# Designing a nanobody against an ATP synthase delta/epsilon domain

The target is an Actinomycetaceae protein containing the N-terminal domain of the ATP synthase F1 delta/epsilon subunit: MSKRLSIEVVNRTSTLWEGEADYVSIPALDGRLGVLPGRQPVLAVLNTGNVEVRGADPGGEVNISVSGGFASVDDDFVTVVVDEGTVI

The starting binder is a 124-residue nanobody: EVQLVESGGGLVRAGGSLRLSCAASLRTSSLRINVMGWFRQDPGKEREFVAAIAGSGSATSYPDSVKGRFTISKDNARNAVYLQMNNLKPEDTAVYYCAVLVRNRGTTRSTLYWGQGTQVTVSS

Co-folded model of the target and the binder:
């Protein structure tokens, strides 16, 4: 049973990063939200900070600076919708 | 592939209520709505997140500025999302935009669609 996250980080007009990964850490308002495959659905408001992606394909370890928006986790699919963001 | 129709904006006195509606028309059956939500924008400023609801209906999220006053809900049969806005304040004056995050079932790619906006004006 191979479990990977499918991740997409998007802004208003484009995809900033997409790929598969083992784990993602999301800077939510209530504190950092860690996501592994199999997590129950969650919607979180983003704080300013970095989305940290581990075991990423492509990239290995990927960081995306974000400054607002939300993150949706459902069915091992993680979508991060940002006001502004930059892949570091 | 997705069309959004917003309604329900208008002029209301402080302390009043409005209910916004947004109906999504999906062009193909392979599309799935991941998230529906609302953003708002004053002229010259960035859009501010207001509310979101998961496509499954299982989770909602609100920033502190509206928590307790605004309630998001959805009608799965109509692919519609609603924003009930209570105890409105002049600071809530903005253009409110419906946003829908859609995924094609055969892909990992999501697309964010925006409505044309509906004006909400709260007078003191």

The site lies mainly on the target's strands, where Leu43, Val45, Phe70, Phe77 and Val81 offer hydrophobic surface, with charged Glu8, Arg12 and Glu18 nearby. All three binder CDR loops and part of the framework meet it.

Every structure and outcome here is a computational prediction, untested by experiment. Numbering runs sequentially along each chain rather than following an antibody scheme. Replacements are always in the binder, and each mutant is compared with the parent sequence, the best design up to that point.

## The CDR2 and CDR3 loops

What do A59F, S61R, L101Y and R109Y do together?

Prediction: The mutant ranks lower. In the parent, CDR2's Ala59 and Ser61 sit by target Leu43, while CDR3's Leu101 rests on target Thr79 and Val81 and its Arg109 forms a salt bridge with target Glu18. Added bulk and lost charge pairing may both hurt, but the mutant cannot be placed reliably.

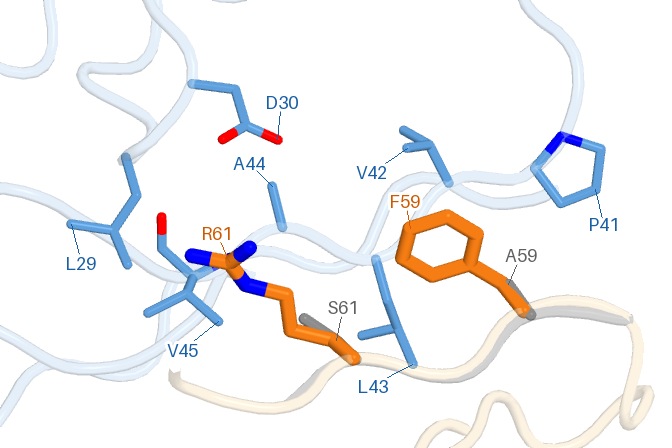
S61R and A59F near target Pro41, Leu43 and Val45, overlaid on the parent's pose, with old side chains gray, new ones orange and target residues blue. Here and below, any dashes link polar atoms that lie close in one sampled model; the text follows the consensus of the predictions, so the two can differ.

How does R103K fare alongside R109Y?

Prediction: The pair is predicted to be deleterious, and its docking is uncertain. Lysine keeps the charge of binder Arg103 but lacks the flat guanidinium group that can lie against target Phe77. Tyrosine cannot form a salt bridge with target Glu18.

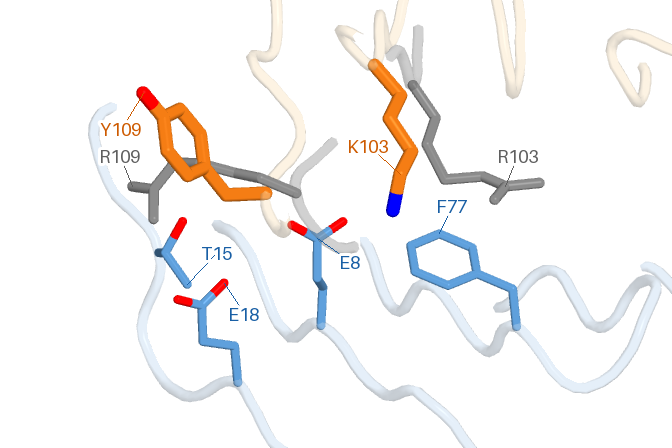
R109Y and R103K with target Glu8, Glu18 and Phe77.

What follows from S56I, S58R, R103L and L112R?

Prediction: This mutant is less likely to bind, by the model. Binder Ser56 has no stable partner, Ser58 grazes target Pro41, Arg103 meets target Phe77, and Leu112 grazes target Val81. A charge beside that valine may be unwelcome, though no dependable structure emerges to show it.

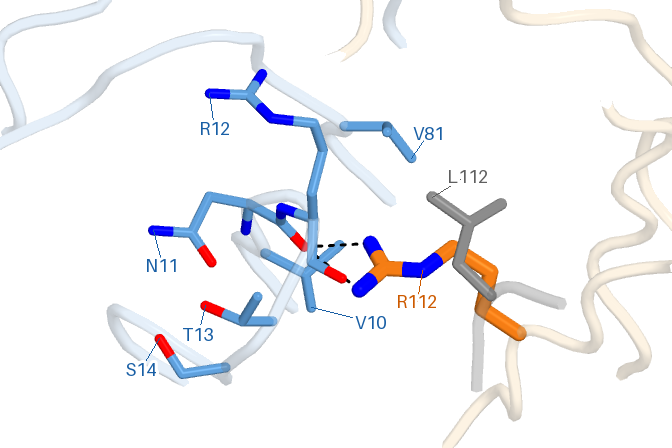
L112R near target Val10, Arg12 and Val81.

What about S61R, R109Y, S110V and L112R?

Prediction: The set ranks lower, with no clear binding mode. It puts charges beside target Leu43 and Val81 and removes the one facing target Glu18. Binder Ser110 bonds to target Glu8 through its backbone, which valine could in principle still do.

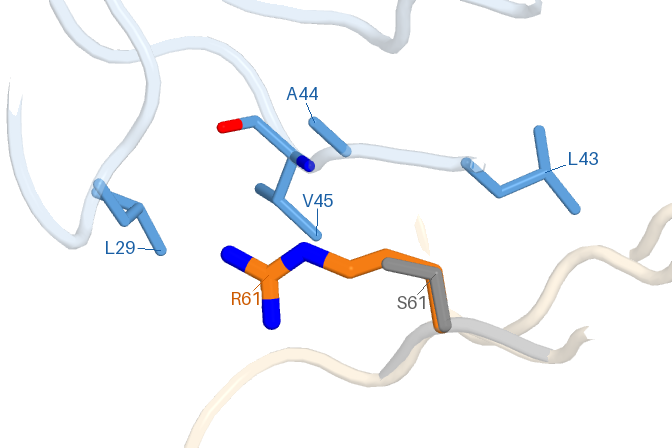
S61R near target Leu43 and Val45, overlaid on the parent's pose.

How do N34M, I53L, R103K and S110D compare?

Prediction: They are predicted to diminish binding. Binder Asn34 and Ile53 only brush target Thr79 and Leu43, respectively, and Arg103 rests on target Phe77. Asp110 might repel target Glu8, but the mutant's position is too uncertain to tell.

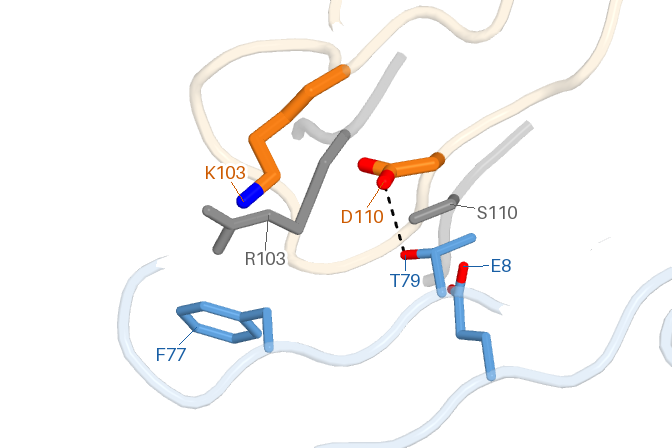
S110D and R103K with target Glu8, Phe77 and Thr79.

What is the effect of L101F with R109N?

Prediction: The mutant is predicted to destabilize the complex, and no trustworthy pose appears. A ring may fit poorly where leucine meets target Thr79 and Val81, and neutral asparagine gives up the salt bridge to target Glu18.

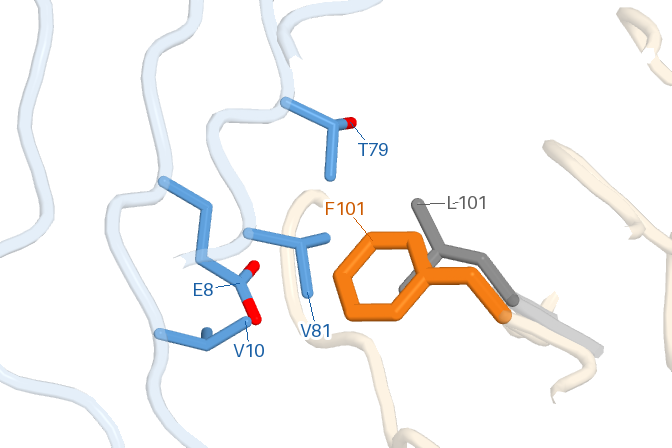
L101F near target Val10, Thr79 and Val81.

## Around target Leu43 and Glu8

What happens with T28S and A54M?

Prediction: The pair is predicted to be beneficial and becomes the parent sequence. Binder Ala54 scarcely reaches target Leu43, whereas the long, flexible methionine lies against target Pro41, Leu43 and Asp74. Position 28 in CDR1 has no lasting contact either way, so the added CDR2 coverage is the likelier cause.

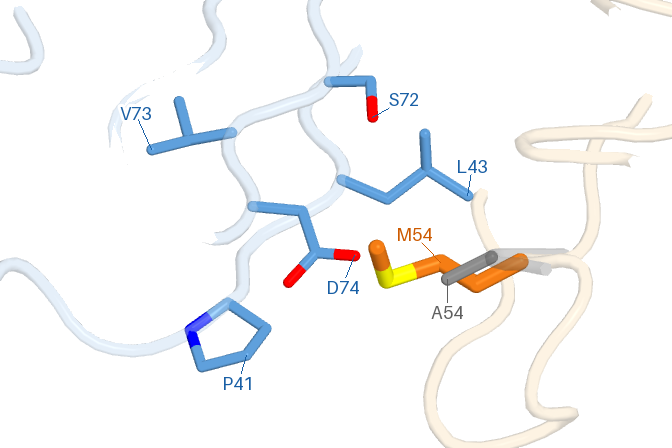
A54M with target Pro41, Leu43 and Asp74.

What do A59I and S110A bring?

Prediction: The mutant ranks higher and is carried forward. Binder Ile59 turns a glancing contact with target Leu43 into hydrophobic packing against both Pro41 and Leu43. Ala110 keeps the backbone hydrogen bond to target Glu8 while losing serine's additional one. The packing apparently outweighs this loss and that of a salt bridge between binder Arg32 and target Asp74.

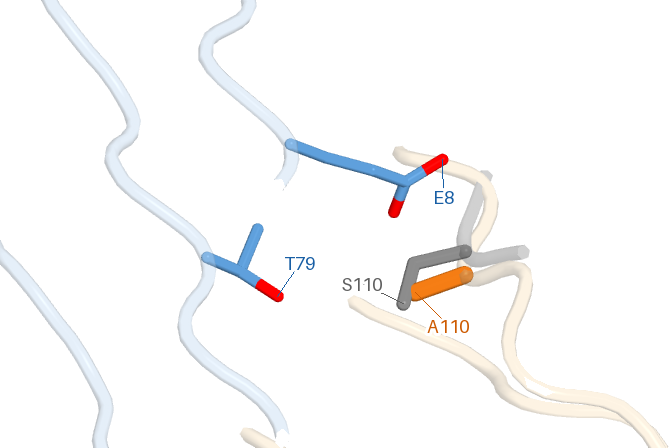
S110A with target Glu8 and Thr79.

How do R32G, T108H, R109K and L112V fare?

Prediction: They are predicted to boost binding, and all enter the parent sequence. Binder Arg109 only skims target Glu8 in the parent, but Lys109 pairs with both Glu8 and Glu18. His108 keeps contact with target Phe77 while leaving Ser6, Val112 settles against target Val81, and Gly32 drops a marginal contact with target Asp74. Binder Asn34 and Glu46 also gain hydrogen bonds to target Ser72 and Ser67, respectively, so credit cannot go to one replacement.

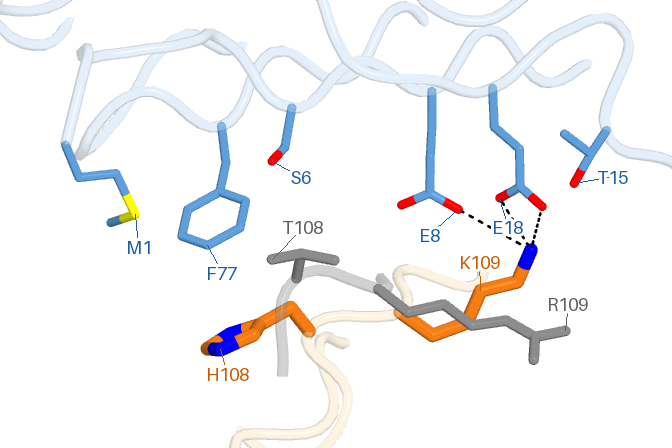
R109K and T108H with target Glu8, Glu18 and Phe77.

What comes of I53L, I59R, S61I and R103I?

Prediction: The mutant ranks lower and is dropped. Binder Arg59 trades packing against target Pro41 and Leu43 for a hydrogen bond to the Leu43 backbone. Ile61 spreads onto target Ala44 and Val45 but loses serine's bond to that backbone, and position 53 remains marginal. Ile103 still meets target Phe77 but loses arginine's polar links to Glu8 and Thr79. New contacts elsewhere apparently do not compensate.

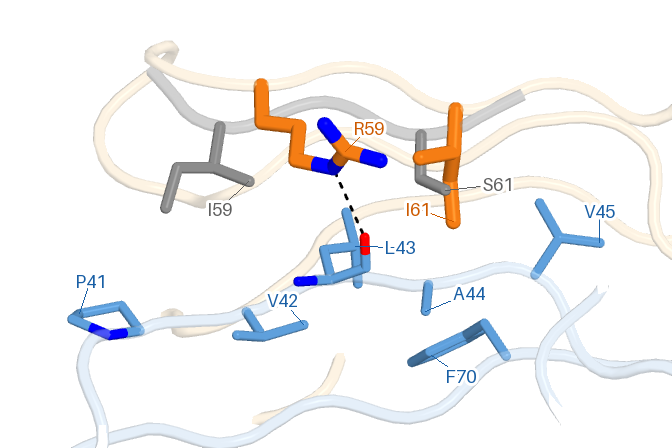
S61I and I59R along target Pro41 to Val45.

What do M54L, G106E, K109R and A110S do?

Prediction: They are predicted to be strongly deleterious. Binder Leu54 keeps target Leu43 but loses Pro41 and Asp74, and Arg109 pairs with target Glu18 alone. Position 106 stays clear of the target, and Ser110 keeps the backbone bond to target Glu8. Even conservative swaps may be costly when a side chain serves several partners.

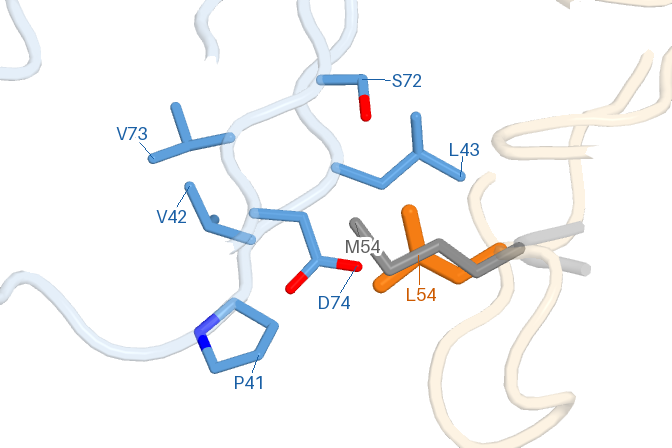
M54L with target Pro41, Leu43 and Asp74.

## CDR2 and the rim near target Asp74

How does the combination N34T, G55S, N104H and G106E fare?

Prediction: It is more likely to bind, by the model, and becomes the parent sequence. None of the new residues holds a target contact. The bond from binder Asn34 to target Ser72 disappears, as do Arg103's links to target Glu8 and Thr79. The contacts do not explain the gain.

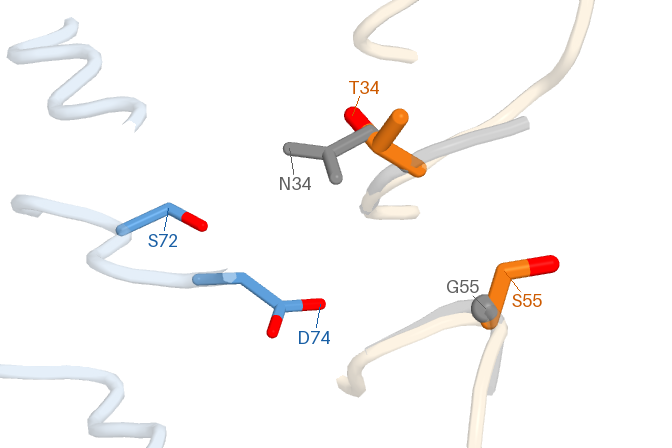
N34T and G55S near target Ser72 and Asp74.

What about G57S with S61A?

Prediction: The pair is predicted to stabilize the complex and is kept. Binder Ala61 stays against target Leu43 without serine's hydrogen bond to its backbone, suggesting that a small nonpolar group suffices. Position 57 has no regular partner before or after, though replacing glycine might stiffen the loop.

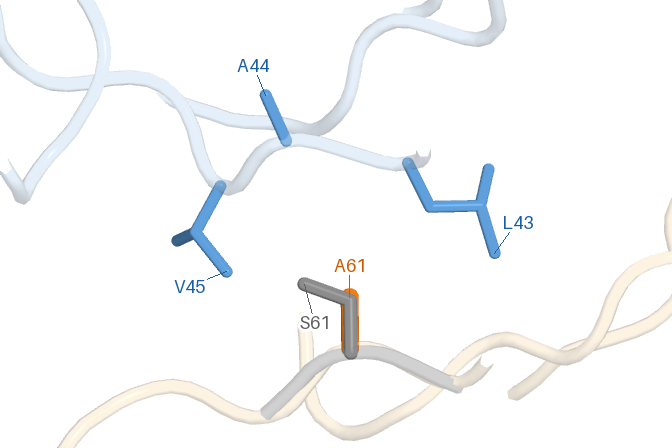
S61A beside target Leu43, Ala44 and Val45.

What is the effect of M54W and S56Y?

Prediction: The mutant ranks lower, so the parent stands. Binder Trp54 extends to target Ser72, Val73 and Asp74 but leaves Pro41. Tyr56 keeps serine's hydrogen bond to target Asp74 and adds packing there. However, binder Ile59 loses target Pro41 and Leu43, suggesting that the large rings displace their neighbor.

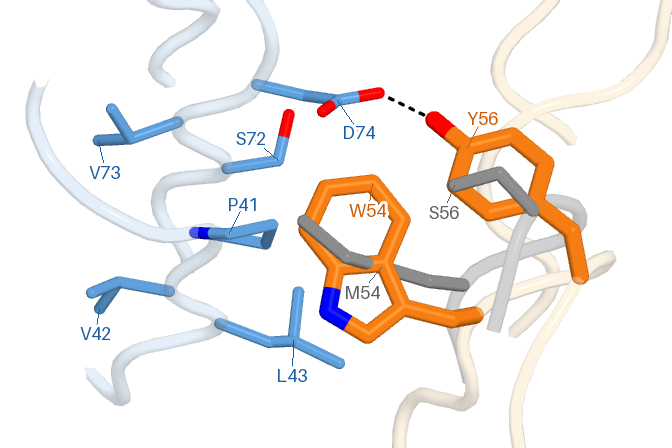
M54W and S56Y with target Pro41, Leu43 and Asp74.

## Target Leu43, Phe70 and Phe77

What follows from I59W and R103E?

Prediction: The pair is predicted to diminish binding sharply. Binder Trp59 meets target Val42 and Leu43, bonding to the latter's backbone, but loses Pro41. Glu103 largely leaves target Phe77 and brings negative charge near target Glu8, a plausible penalty. Binder Arg47 also loses its backbone bond to target Asp83.

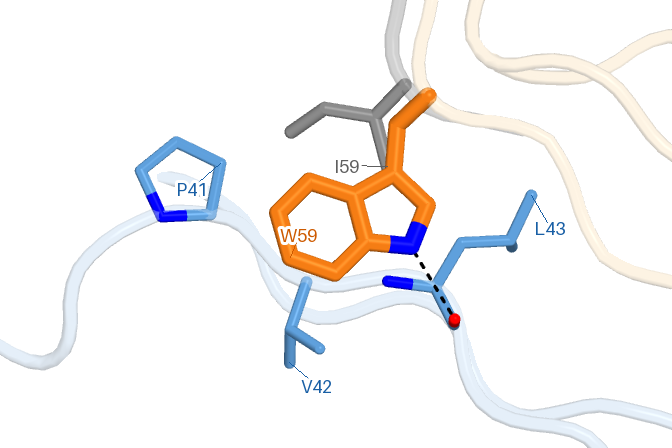
I59W with target Pro41, Val42 and Leu43.

How do L101F and R103N compare?

Prediction: The mutant ranks far lower. Binder Phe101 adds target Phe70 and Val81 to leucine's contact with Thr79, but the short Asn103 hardly reaches target Phe77. In the framework, Phe39 loses target Gly69 and Arg47 loses target Asp83, so the wider contact may come at the cost of overall fit.

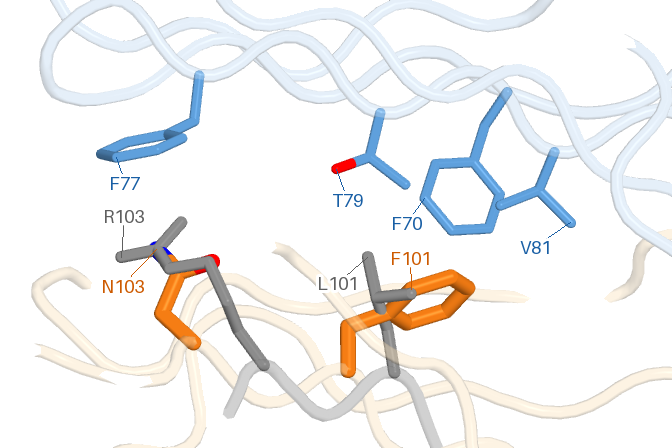
L101F and R103N with target Phe70, Phe77, Thr79 and Val81.

What happens with V35D, T60V, L101D and H108D?

Prediction: They are predicted to destabilize the complex greatly. Binder Asp35 keeps target Phe70 and bonds to Ser72 but loses Leu43, while Asp101 adds a hydrogen bond to target Thr79. Asp108 stays on target Phe77, and position 60 remains peripheral. The new bonds probably cannot repay the cost of pressing carboxylates against a largely nonpolar surface.

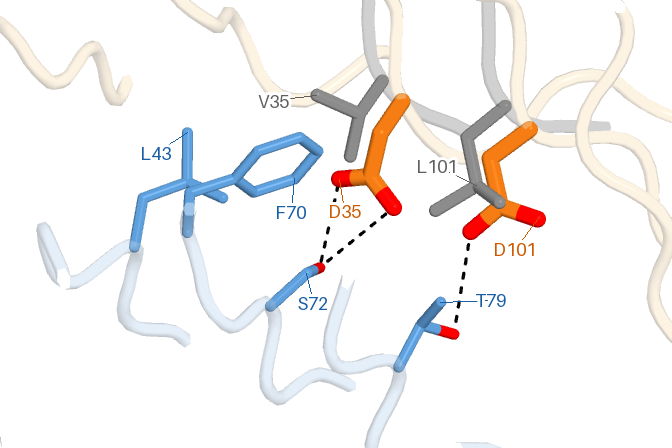
V35D and L101D with target Leu43, Phe70, Ser72 and Thr79.

What do A52I and R103K do?

Prediction: The mutant is much less likely to bind, by the model. Binder Ile52 lies against target Leu43 and Phe70, where alanine only grazes Leu43, yet Lys103 retains just faint contact with target Phe77 and Thr79. The framework again loses contacts with target Gly69 and Asp83. Crowding at 52, a weaker hold at 103, or both may be responsible.

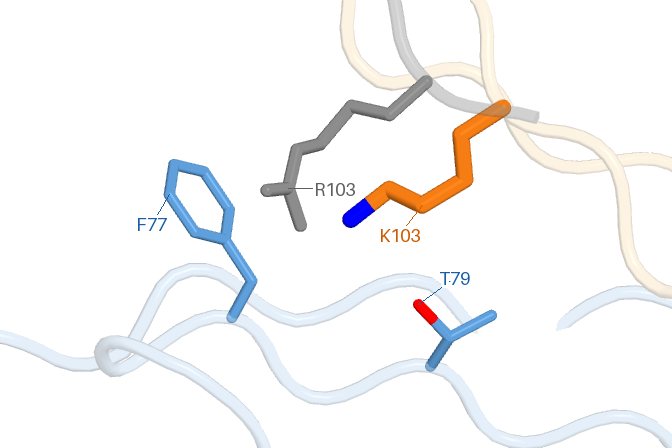
R103K with target Phe77 and Thr79.

## The whole interface

The best design is the parent sequence as it stands after G57S and S61A. It ranks far higher than the start, and its interface is predicted with confidence: EVQLVESGGGLVRAGGSLRLSCAASLRSSSLGITVMGWFRQDPGKEREFVAAIMSSSSITAYPDSVKGRFTISKDNARNAVYLQMNNLKPEDTAVYYCAVLVRHRETHKATVYWGQGTQVTVSS

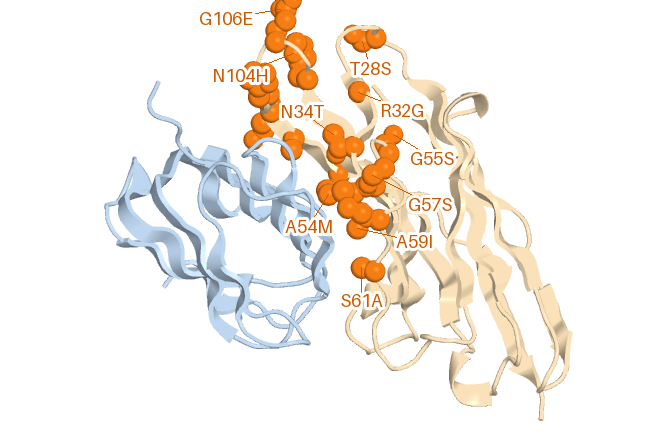
The final complex, with the target pale blue, the binder pale orange and side chains that differ from the start as orange spheres.

The predictions favor moderately sized hydrophobic side chains around target Pro41 and Leu43: binder Met54 and Ile59, with a small Ala61 alongside. Binder Val35, Phe39 and Phe49 cover target Phe70, while Leu101 and Val112 meet target Thr79 and Val81, respectively.

Toward the edges, they favor binder Lys109 between target Glu8 and Glu18, and Arg103 and His108 against target Phe77. Hydrogen bonds link binder Ser56 to target Asp74, the Ala110 backbone to target Glu8, the Arg47 backbone to target Asp83, and Trp114 to the target Arg12 backbone.

They disfavor aromatic rings at binder positions 54, 59 and 101, bulk at 61, acids at 35 and 101, and any tested replacement of Arg103. These lessons are inferences, since every mutant carries several replacements. Extra contacts repeatedly accompany a lower rank, so the predictions favor additions that leave the neighboring packing intact.